The target is DNA-directed RNA polymerase subunit Rpo5 from Pyrobaculum aerophilum.

Target sequence: MSRISLGVKEVTVIPREEAKELLKRMKLRPWQLPWIRASDPLAQKAGAKPGDVLKIVRESPTAGEAVVYRLVVPG

Starting nanobody, numbered sequentially along the chain: QVQLVESGGGSAQPGGSLRLSCAVSGSLSSDFAVGWFRQAPGKQRELVARIDSRDGRTNYADSVKGRFTISRDNGWNTVYLQSNSLKPEDSAVYYCNVENFVREEGILYNYWGQGTQVTVSS

Predicted structure:
Amino acid sequence: MSRISLGVKEVTVIPREEAKELLKRMKLRPWQLPWIRASDPLAQKAGAKPGDVLKIVRESPTAGEAVVYRLVVPG
Amino acid sequence: QVQLVESGGGSAQPGGSLRLSCAVSGSLSSDFAVGWFRQAPGKQRELVARIDSRDGRTNYADSVKGRFTISRDNGWNTVYLQSNSLKPEDSAVYYCNVENFVREEGILYNYWGQGTQVTVSS
Repeated sequence: MSRISLGVKEVTVIPREEAKELLKRMKLRPWQLPWIRASDPLAQKAGAKPGDVLKIVRESPTAGEAVVYRLVVPG
Repeated sequence: QVQLVESGGGSAQPGGSLRLSCAVSGSLSSDFAVGWFRQAPGKQRELVARIDSRDGRTNYADSVKGRFTISRDNGWNTVYLQSNSLKPEDSAVYYCNVENFVREEGILYNYWGQGTQVTVSS
């Protein structure tokens, strides 16, 4: 049985300074990112804490690769 | 979907110039960036230059500042890399890249061209 989703290649917590630069470049405040709960298996796998920005790299059939950003929230 | 086709690569002498072009087609959001990356044999792909669609801000790798200039036409149909004062260290496959950010999804889609070879003789 294949456990690895074809879509997810990597899950990491972005360093604080990198997250600030990302949000500034995209002109977003942190709460404007879609959320993921700290209890989510992906957040758990990366050791994410509330307030962290989670980076999820996955395969995209149309783009080759997609990078998903999520704000980690309590729960 | 976004499609990218590079052109303008080839051979140059040290101190010479090449102008790379990237033909961009397909659907882009209002929030994207177009860039050039390069990869020499045995090395990781590295950013060379990027231009942001929203404010036109450019970023350059330190190794090319003052020598390379990224630009685009008014419609973002073609993005250029003017590569002056070329050095043997600039030899690499150059890739056009589009980062298309969909704010509602929180997803940045990366599109890549197939690359164009630049060779600067030693």

Every structure and effect on binding here is a computed prediction, not a measured result.

Problem: The Y111W candidate is predicted to bind better than the starting design. Agree or disagree?

Solution: Agree, and Y111W is carried forward. In the binder's CDR3, Tyr111 rests on target Ala63, and Trp111 does the same. The larger ring may cover this small loop residue more fully.

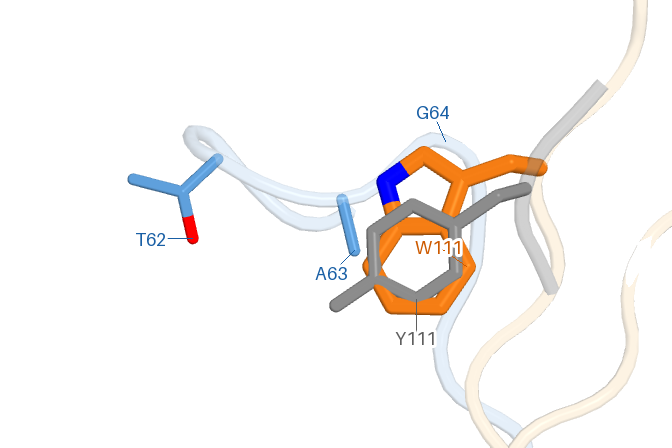
Y111W beside target Thr62, Ala63 and Gly64, with the old side chain gray, the new one orange and target residues blue. The close-ups each come from a single predicted structure, whose polar contacts are dashed; the text follows the consensus of the predictions, so the two can differ.

Problem: Is L108F a good or bad idea for predicted binding?

Solution: A bad idea; modelled binding drops. Both side chains leave this CDR3 residue's backbone hydrogen bond to target Val67 intact, and Phe108 adds packing against target Leu22, Arg25, Met26 and Tyr69. Those gains do not explain the decline, though a rigid ring may fit less comfortably than leucine.

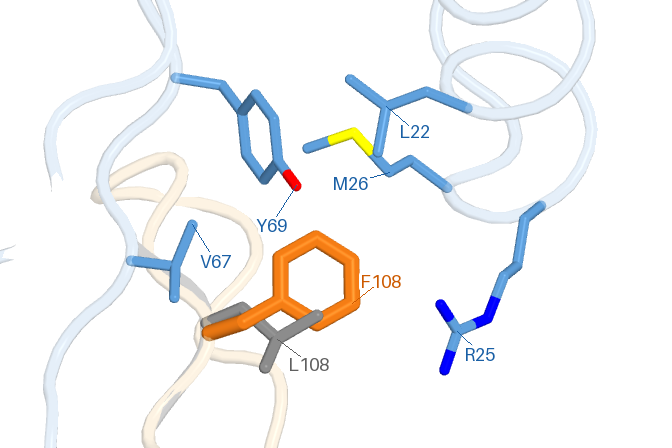
L108F with target Leu22, Arg25, Met26, Val67 and Tyr69.

Problem: Does I107L push predicted affinity up or down?

Solution: Down. Binder Ile107, in CDR3, lies against Val68 on a target strand, while the leucine candidate yields no reliable pose. Isoleucine branches at its beta carbon, which favors an extended backbone, and moving that branch may weaken the pairing with the strand.

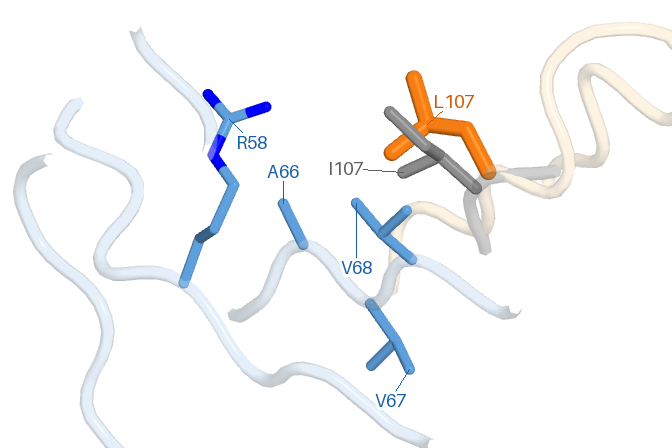
I107L with target Arg58, Ala66, Val67 and Val68.

Problem: E99Q improves predicted binding over the best design so far. Agree or disagree?

Solution: Disagree; it is about equal, and Glu99 stays. This CDR3 residue's salt bridge to target Arg25 becomes a hydrogen bond from Gln99. Elsewhere, binder Asn110 gains packing on target Glu65, and binder Trp111 bonds to the backbone of target Thr62. A neutral partner of the same length seems adequate.

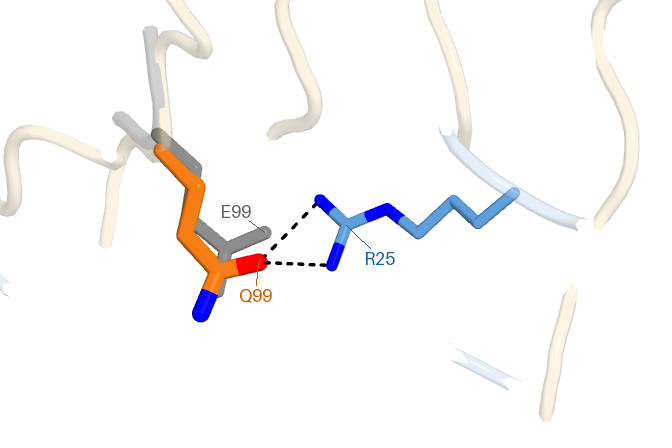
E99Q with target Arg25.

Problem: Would I107T help or hurt modelled binding?

Solution: Neither, really, so it is not kept. Thr107 retains the contact with target Val68 and also reaches Ala66, while binder Leu108 settles against target Met26. Threonine is more polar than isoleucine but shares its beta branch, suggesting that shape matters more here than greasiness.

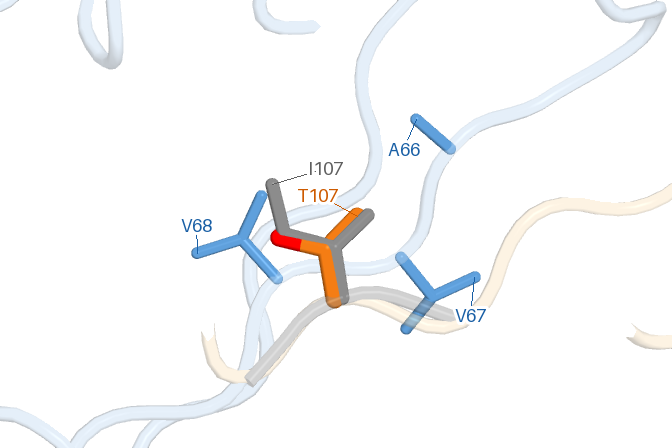
I107T with target Ala66, Val67 and Val68.

Problem: Which way does Y109E move predicted affinity?

Solution: Down. The ring of Tyr109 in CDR3 covers target Ala66, which Glu109 only grazes, and a new contact between binder Arg103 and target Met26 does not make up the difference. A charged side chain is probably a poor cover for alanine, especially beside the target's acidic Glu65.

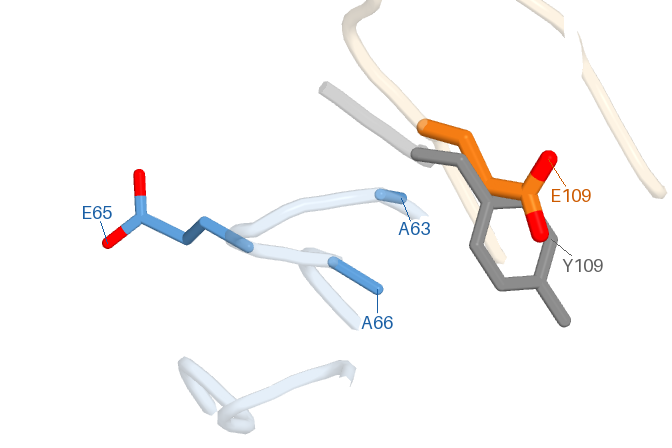
Y109E with target Ala63, Glu65 and Ala66.

Problem: I107V makes a stronger predicted binder than the best design so far. Agree or disagree?

Solution: Disagree; the two are about level, and Ile107 remains. Val107 keeps target Val68 and adds Ala66, while binder Arg54 loses its packing on target Lys27. Valine and threonine both substitute where leucine does not, supporting a preference for beta branching.

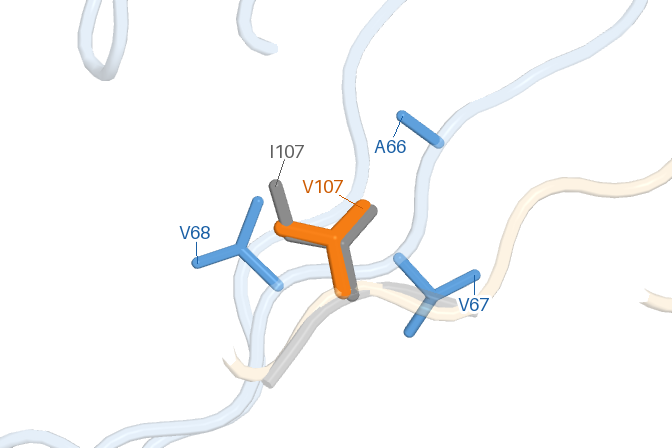
I107V with target Ala66, Val67 and Val68.

Problem: Is the CDR3 pair F101Y/N110T a good or bad idea for predicted binding?

Solution: A bad idea; computed binding falls. Tyr101 sits on target Met26 and Leu28 as phenylalanine does, and binder Leu108 gains contact with target Tyr69. Thr110 keeps the backbone bonds to target Gly64 and Glu65 but loses Asn110's additional hydrogen bond to Glu65. That loss is a possible cause, although neither mutation is tested alone.

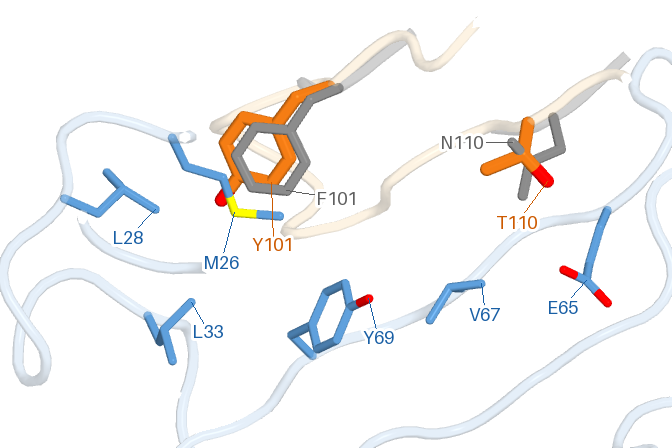
F101Y/N110T with target Met26, Leu28, Leu33, Glu65, Val67 and Tyr69.

Problem: Does F101W raise or lower predicted affinity?

Solution: Neither, it seems, and it is set aside. Binder Phe101 contacts target Met26 and Leu28, whereas Trp101 keeps Met26 and trades Leu28 for Leu22 and Tyr69. This largely nonpolar patch appears to accept a bigger ring without rewarding it.

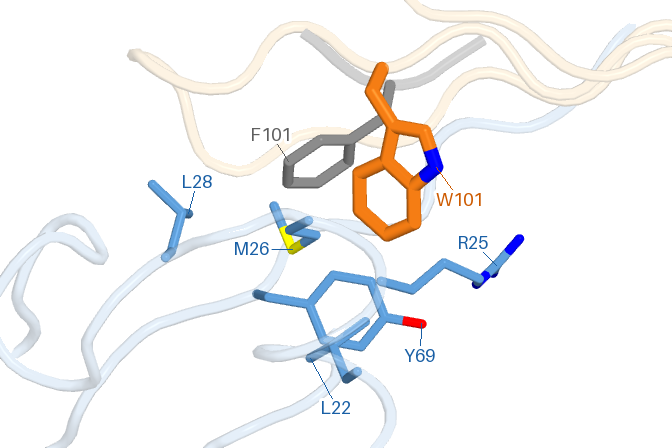
F101W with target Leu22, Arg25, Met26, Leu28 and Tyr69.

Problem: The E105P candidate outdoes the best design so far in predicted binding. Agree or disagree?

Solution: Agree, and E105P joins Y111W. Glu105 in CDR3 makes a backbone hydrogen bond to target Arg70, whereas Pro105 leans on target Leu28 in a shifted pose. Binder Asp52 gains a salt bridge to target Arg25, and binder Leu108 gains packing on target Met26 and Val67. Proline may stiffen the loop in a useful shape while offering leucine a nonpolar surface.

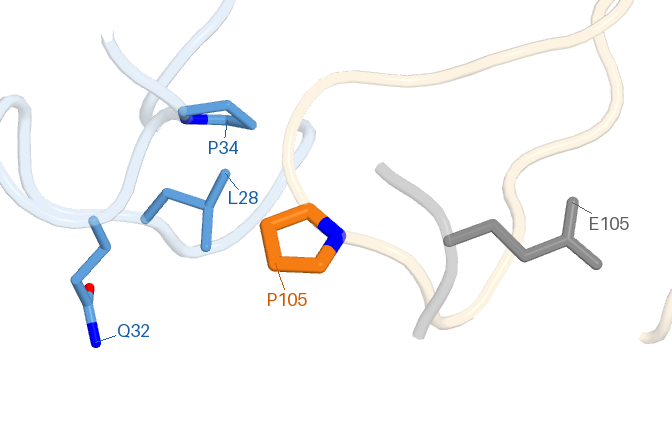
E105P with target Leu28, Gln32 and Pro34, the old binder laid onto the new pose.

Problem: Is Y109S good or bad for modelled binding?

Solution: Bad; predicted binding drops sharply. Binder Tyr109 covers target Ala66, and with serine there is no dependable pose. As with glutamate, losing the broad ring seems costly, even though serine brings no charge.

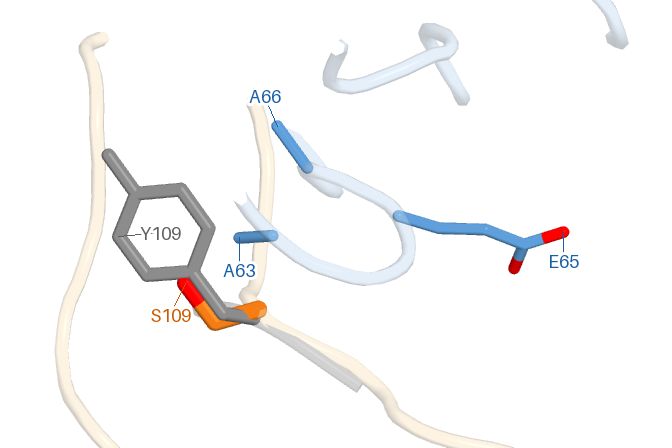
Y109S laid onto the earlier design's pose, with target Ala63, Glu65 and Ala66.

Problem: Does G106D send predicted affinity up or down?

Solution: Far down. Gly106 in CDR3 pairs backbone to backbone with target Tyr69, and the aspartate candidate cannot be placed with confidence. Glycine may permit a bend or close approach that a side chain obstructs, and a charge would be ill suited to the nonpolar residues nearby.

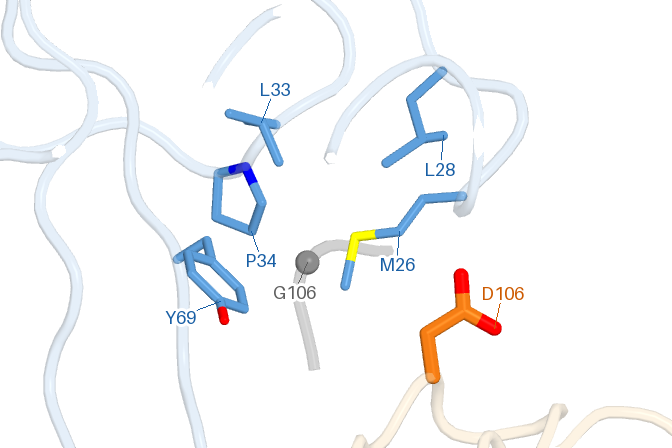
G106D laid onto the earlier design's pose, with target Met26, Leu28, Leu33, Pro34 and Tyr69.

Problem: R50F improves on the best design so far in predicted binding. Agree or disagree?

Solution: Disagree; it is much worse. Arg50 in CDR2 lies against target Arg25 despite their like charges, yet phenylalanine leaves the pose uncertain. Arginines can stack, particularly with acidic residues nearby, so this apparent repulsion may be a useful contact.

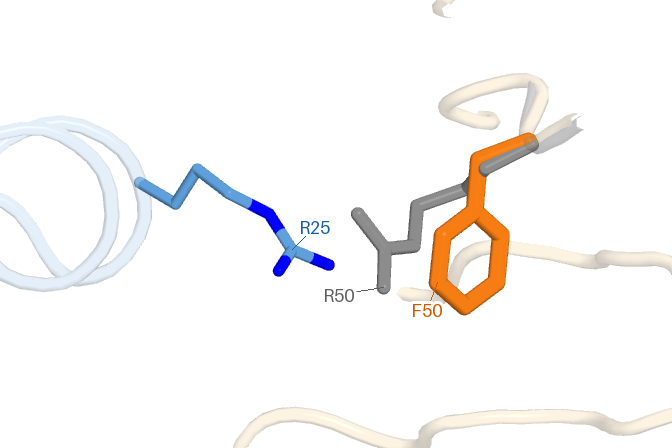
R50F laid onto the earlier design's pose, with target Arg25.

Problem: Would A33P/F101L help or hurt predicted binding?

Solution: It hurts badly. Binder Ala33 in CDR1 only brushes target Arg25, while binder Phe101 now rests on target Arg25 and Met26. The candidate has no convincing pose. Proline could distort CDR1, or leucine could lack the flat face needed against arginine, but the two effects cannot be separated.

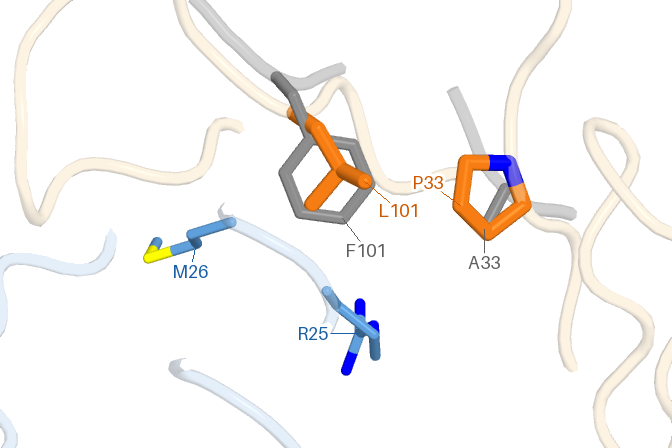
A33P/F101L with target Arg25 and Met26.

Problem: Which way does A33S/F101Y move predicted affinity?

Solution: Up, and both mutations are kept. Ser33, like alanine, hardly meets target Arg25. Tyr101 keeps the packing on Arg25 and adds a hydrogen bond to it, while its contact with target Met26 and binder Asp52's salt bridge disappear. The hydroxyl may help, but the credit belongs to the pair. F101Y fares worse alongside N110T before the pose shift, so context seems to matter.

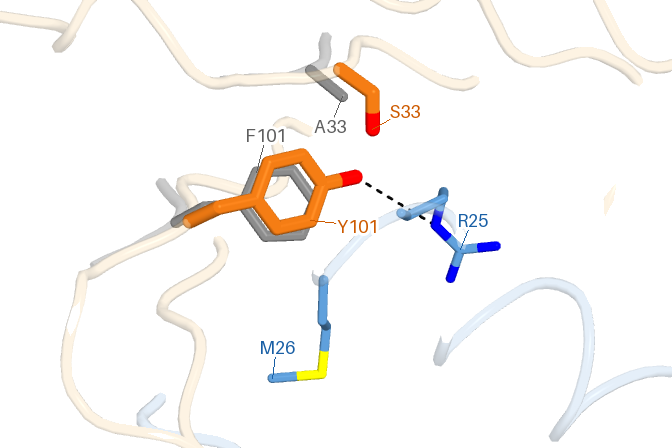
A33S/F101Y with target Arg25 and Met26.

Problem: The R54Y candidate is expected to bind better than the best design so far. Agree or disagree?

Solution: Disagree; it falls far behind. Arg54 in CDR2 hydrogen-bonds to the backbone of target Arg25 and lies along target Lys27, despite the shared positive charge. Tyrosine gives no trustworthy pose, perhaps because it cannot reproduce arginine's flexible reach to that backbone.

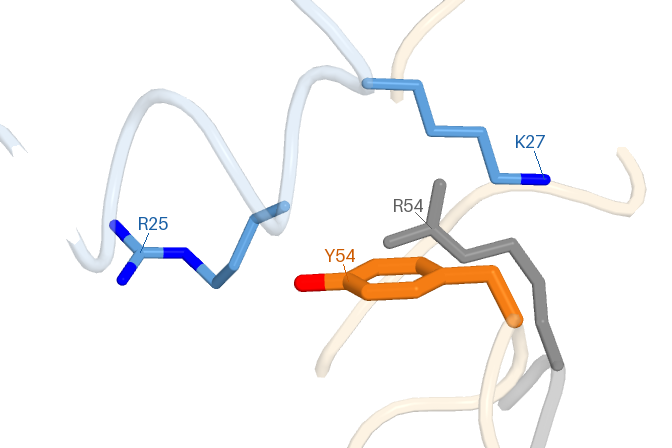
R54Y laid onto the earlier design's pose, with target Arg25 and Lys27.

Problem: Is E99D a good or bad idea for predicted binding?

Solution: A bad idea; modelled binding falls steeply. Asp99 still forms the salt bridge to target Arg25, but the pose shifts and binder Arg54 loses its packing on target Lys27. The shorter side chain may pull the binder out of position. Since glutamine is tolerated in an earlier design, reach seems more important than charge.

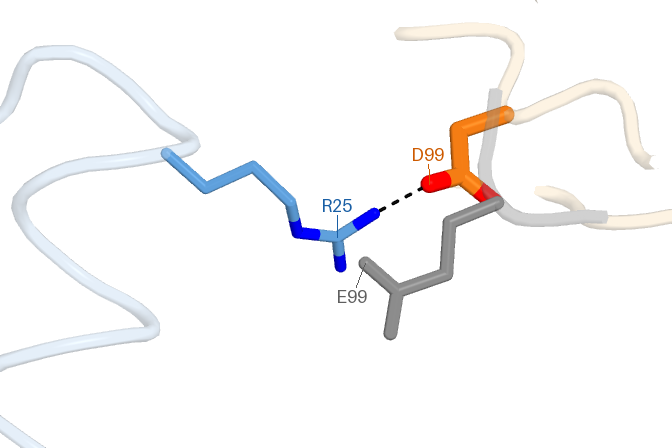
E99D with target Arg25.

Problem: Does Y109Q/N110S push predicted affinity up or down?

Solution: Down, by a wide margin. Gln109 gives up tyrosine's contact with target Ala66 and only skims Glu65, while Ser110 preserves the backbone bond to Glu65. Binder Ile107 gains packing on target Val68, and binder Arg54 loses it on target Lys27. The decline fits the other replacements of Tyr109, although N110S may contribute.

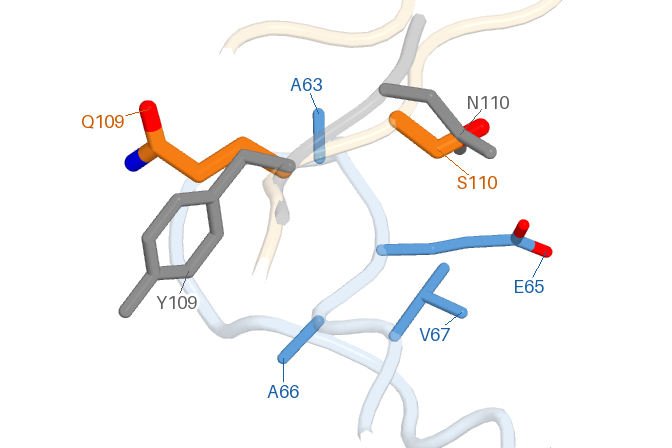
Y109Q/N110S with target Ala63, Glu65, Ala66 and Val67.

The best design overall carries A33S/F101Y/E105P/Y111W. It is predicted to bind far better than the start, with moderate confidence in its interface.

Final sequence: QVQLVESGGGSAQPGGSLRLSCAVSGSLSSDFSVGWFRQAPGKQRELVARIDSRDGRTNYADSVKGRFTISRDNGWNTVYLQSNSLKPEDSAVYYCNVENYVREPGILYNWWGQGTQVTVSS

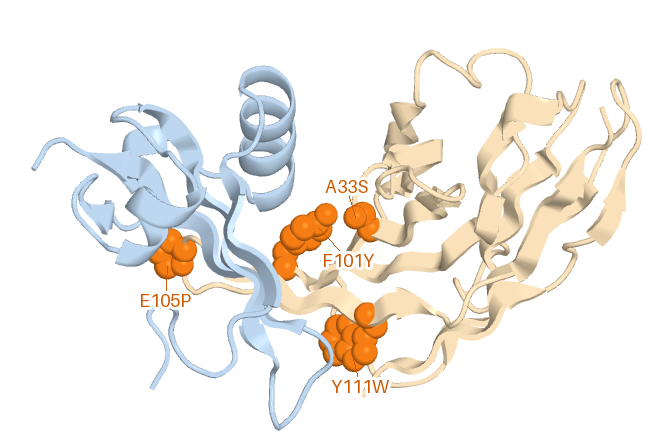
The final complex, with the target pale blue, the binder pale orange and the side chains that differ from the start as orange spheres.

The predictions favor a CDR3 that runs along the target's strand, with binder Gly106, Leu108 and Asn110 making backbone bonds to target Tyr69, Val67 and Glu65. Around those bonds, they favor proline at binder position 105 against target Leu28, glycine at 106, a beta-branched residue at 107 and leucine at 108 against target Met26, Val67 and Tyr69. Broad rings suit the target's small residues, with binder Tyr109 over Ala66 and Trp111 over Ala63 and Gly64.

The other anchor is the helix around target Arg25. Here the predictions favor glutamate's length at binder position 99, an aromatic ring at 101 (best as tyrosine paired with Ser33), and arginines at 50 and 54, despite the nearby positive charges.

They disfavor replacing those arginines with rings, shortening residue 99, putting aspartate at 106, leucine at 107 or phenylalanine at 108, and exchanging Tyr109 for a small, polar or charged side chain. Changes to Asn110 and the A33P/F101L combination also warrant caution, though their individual effects remain unresolved.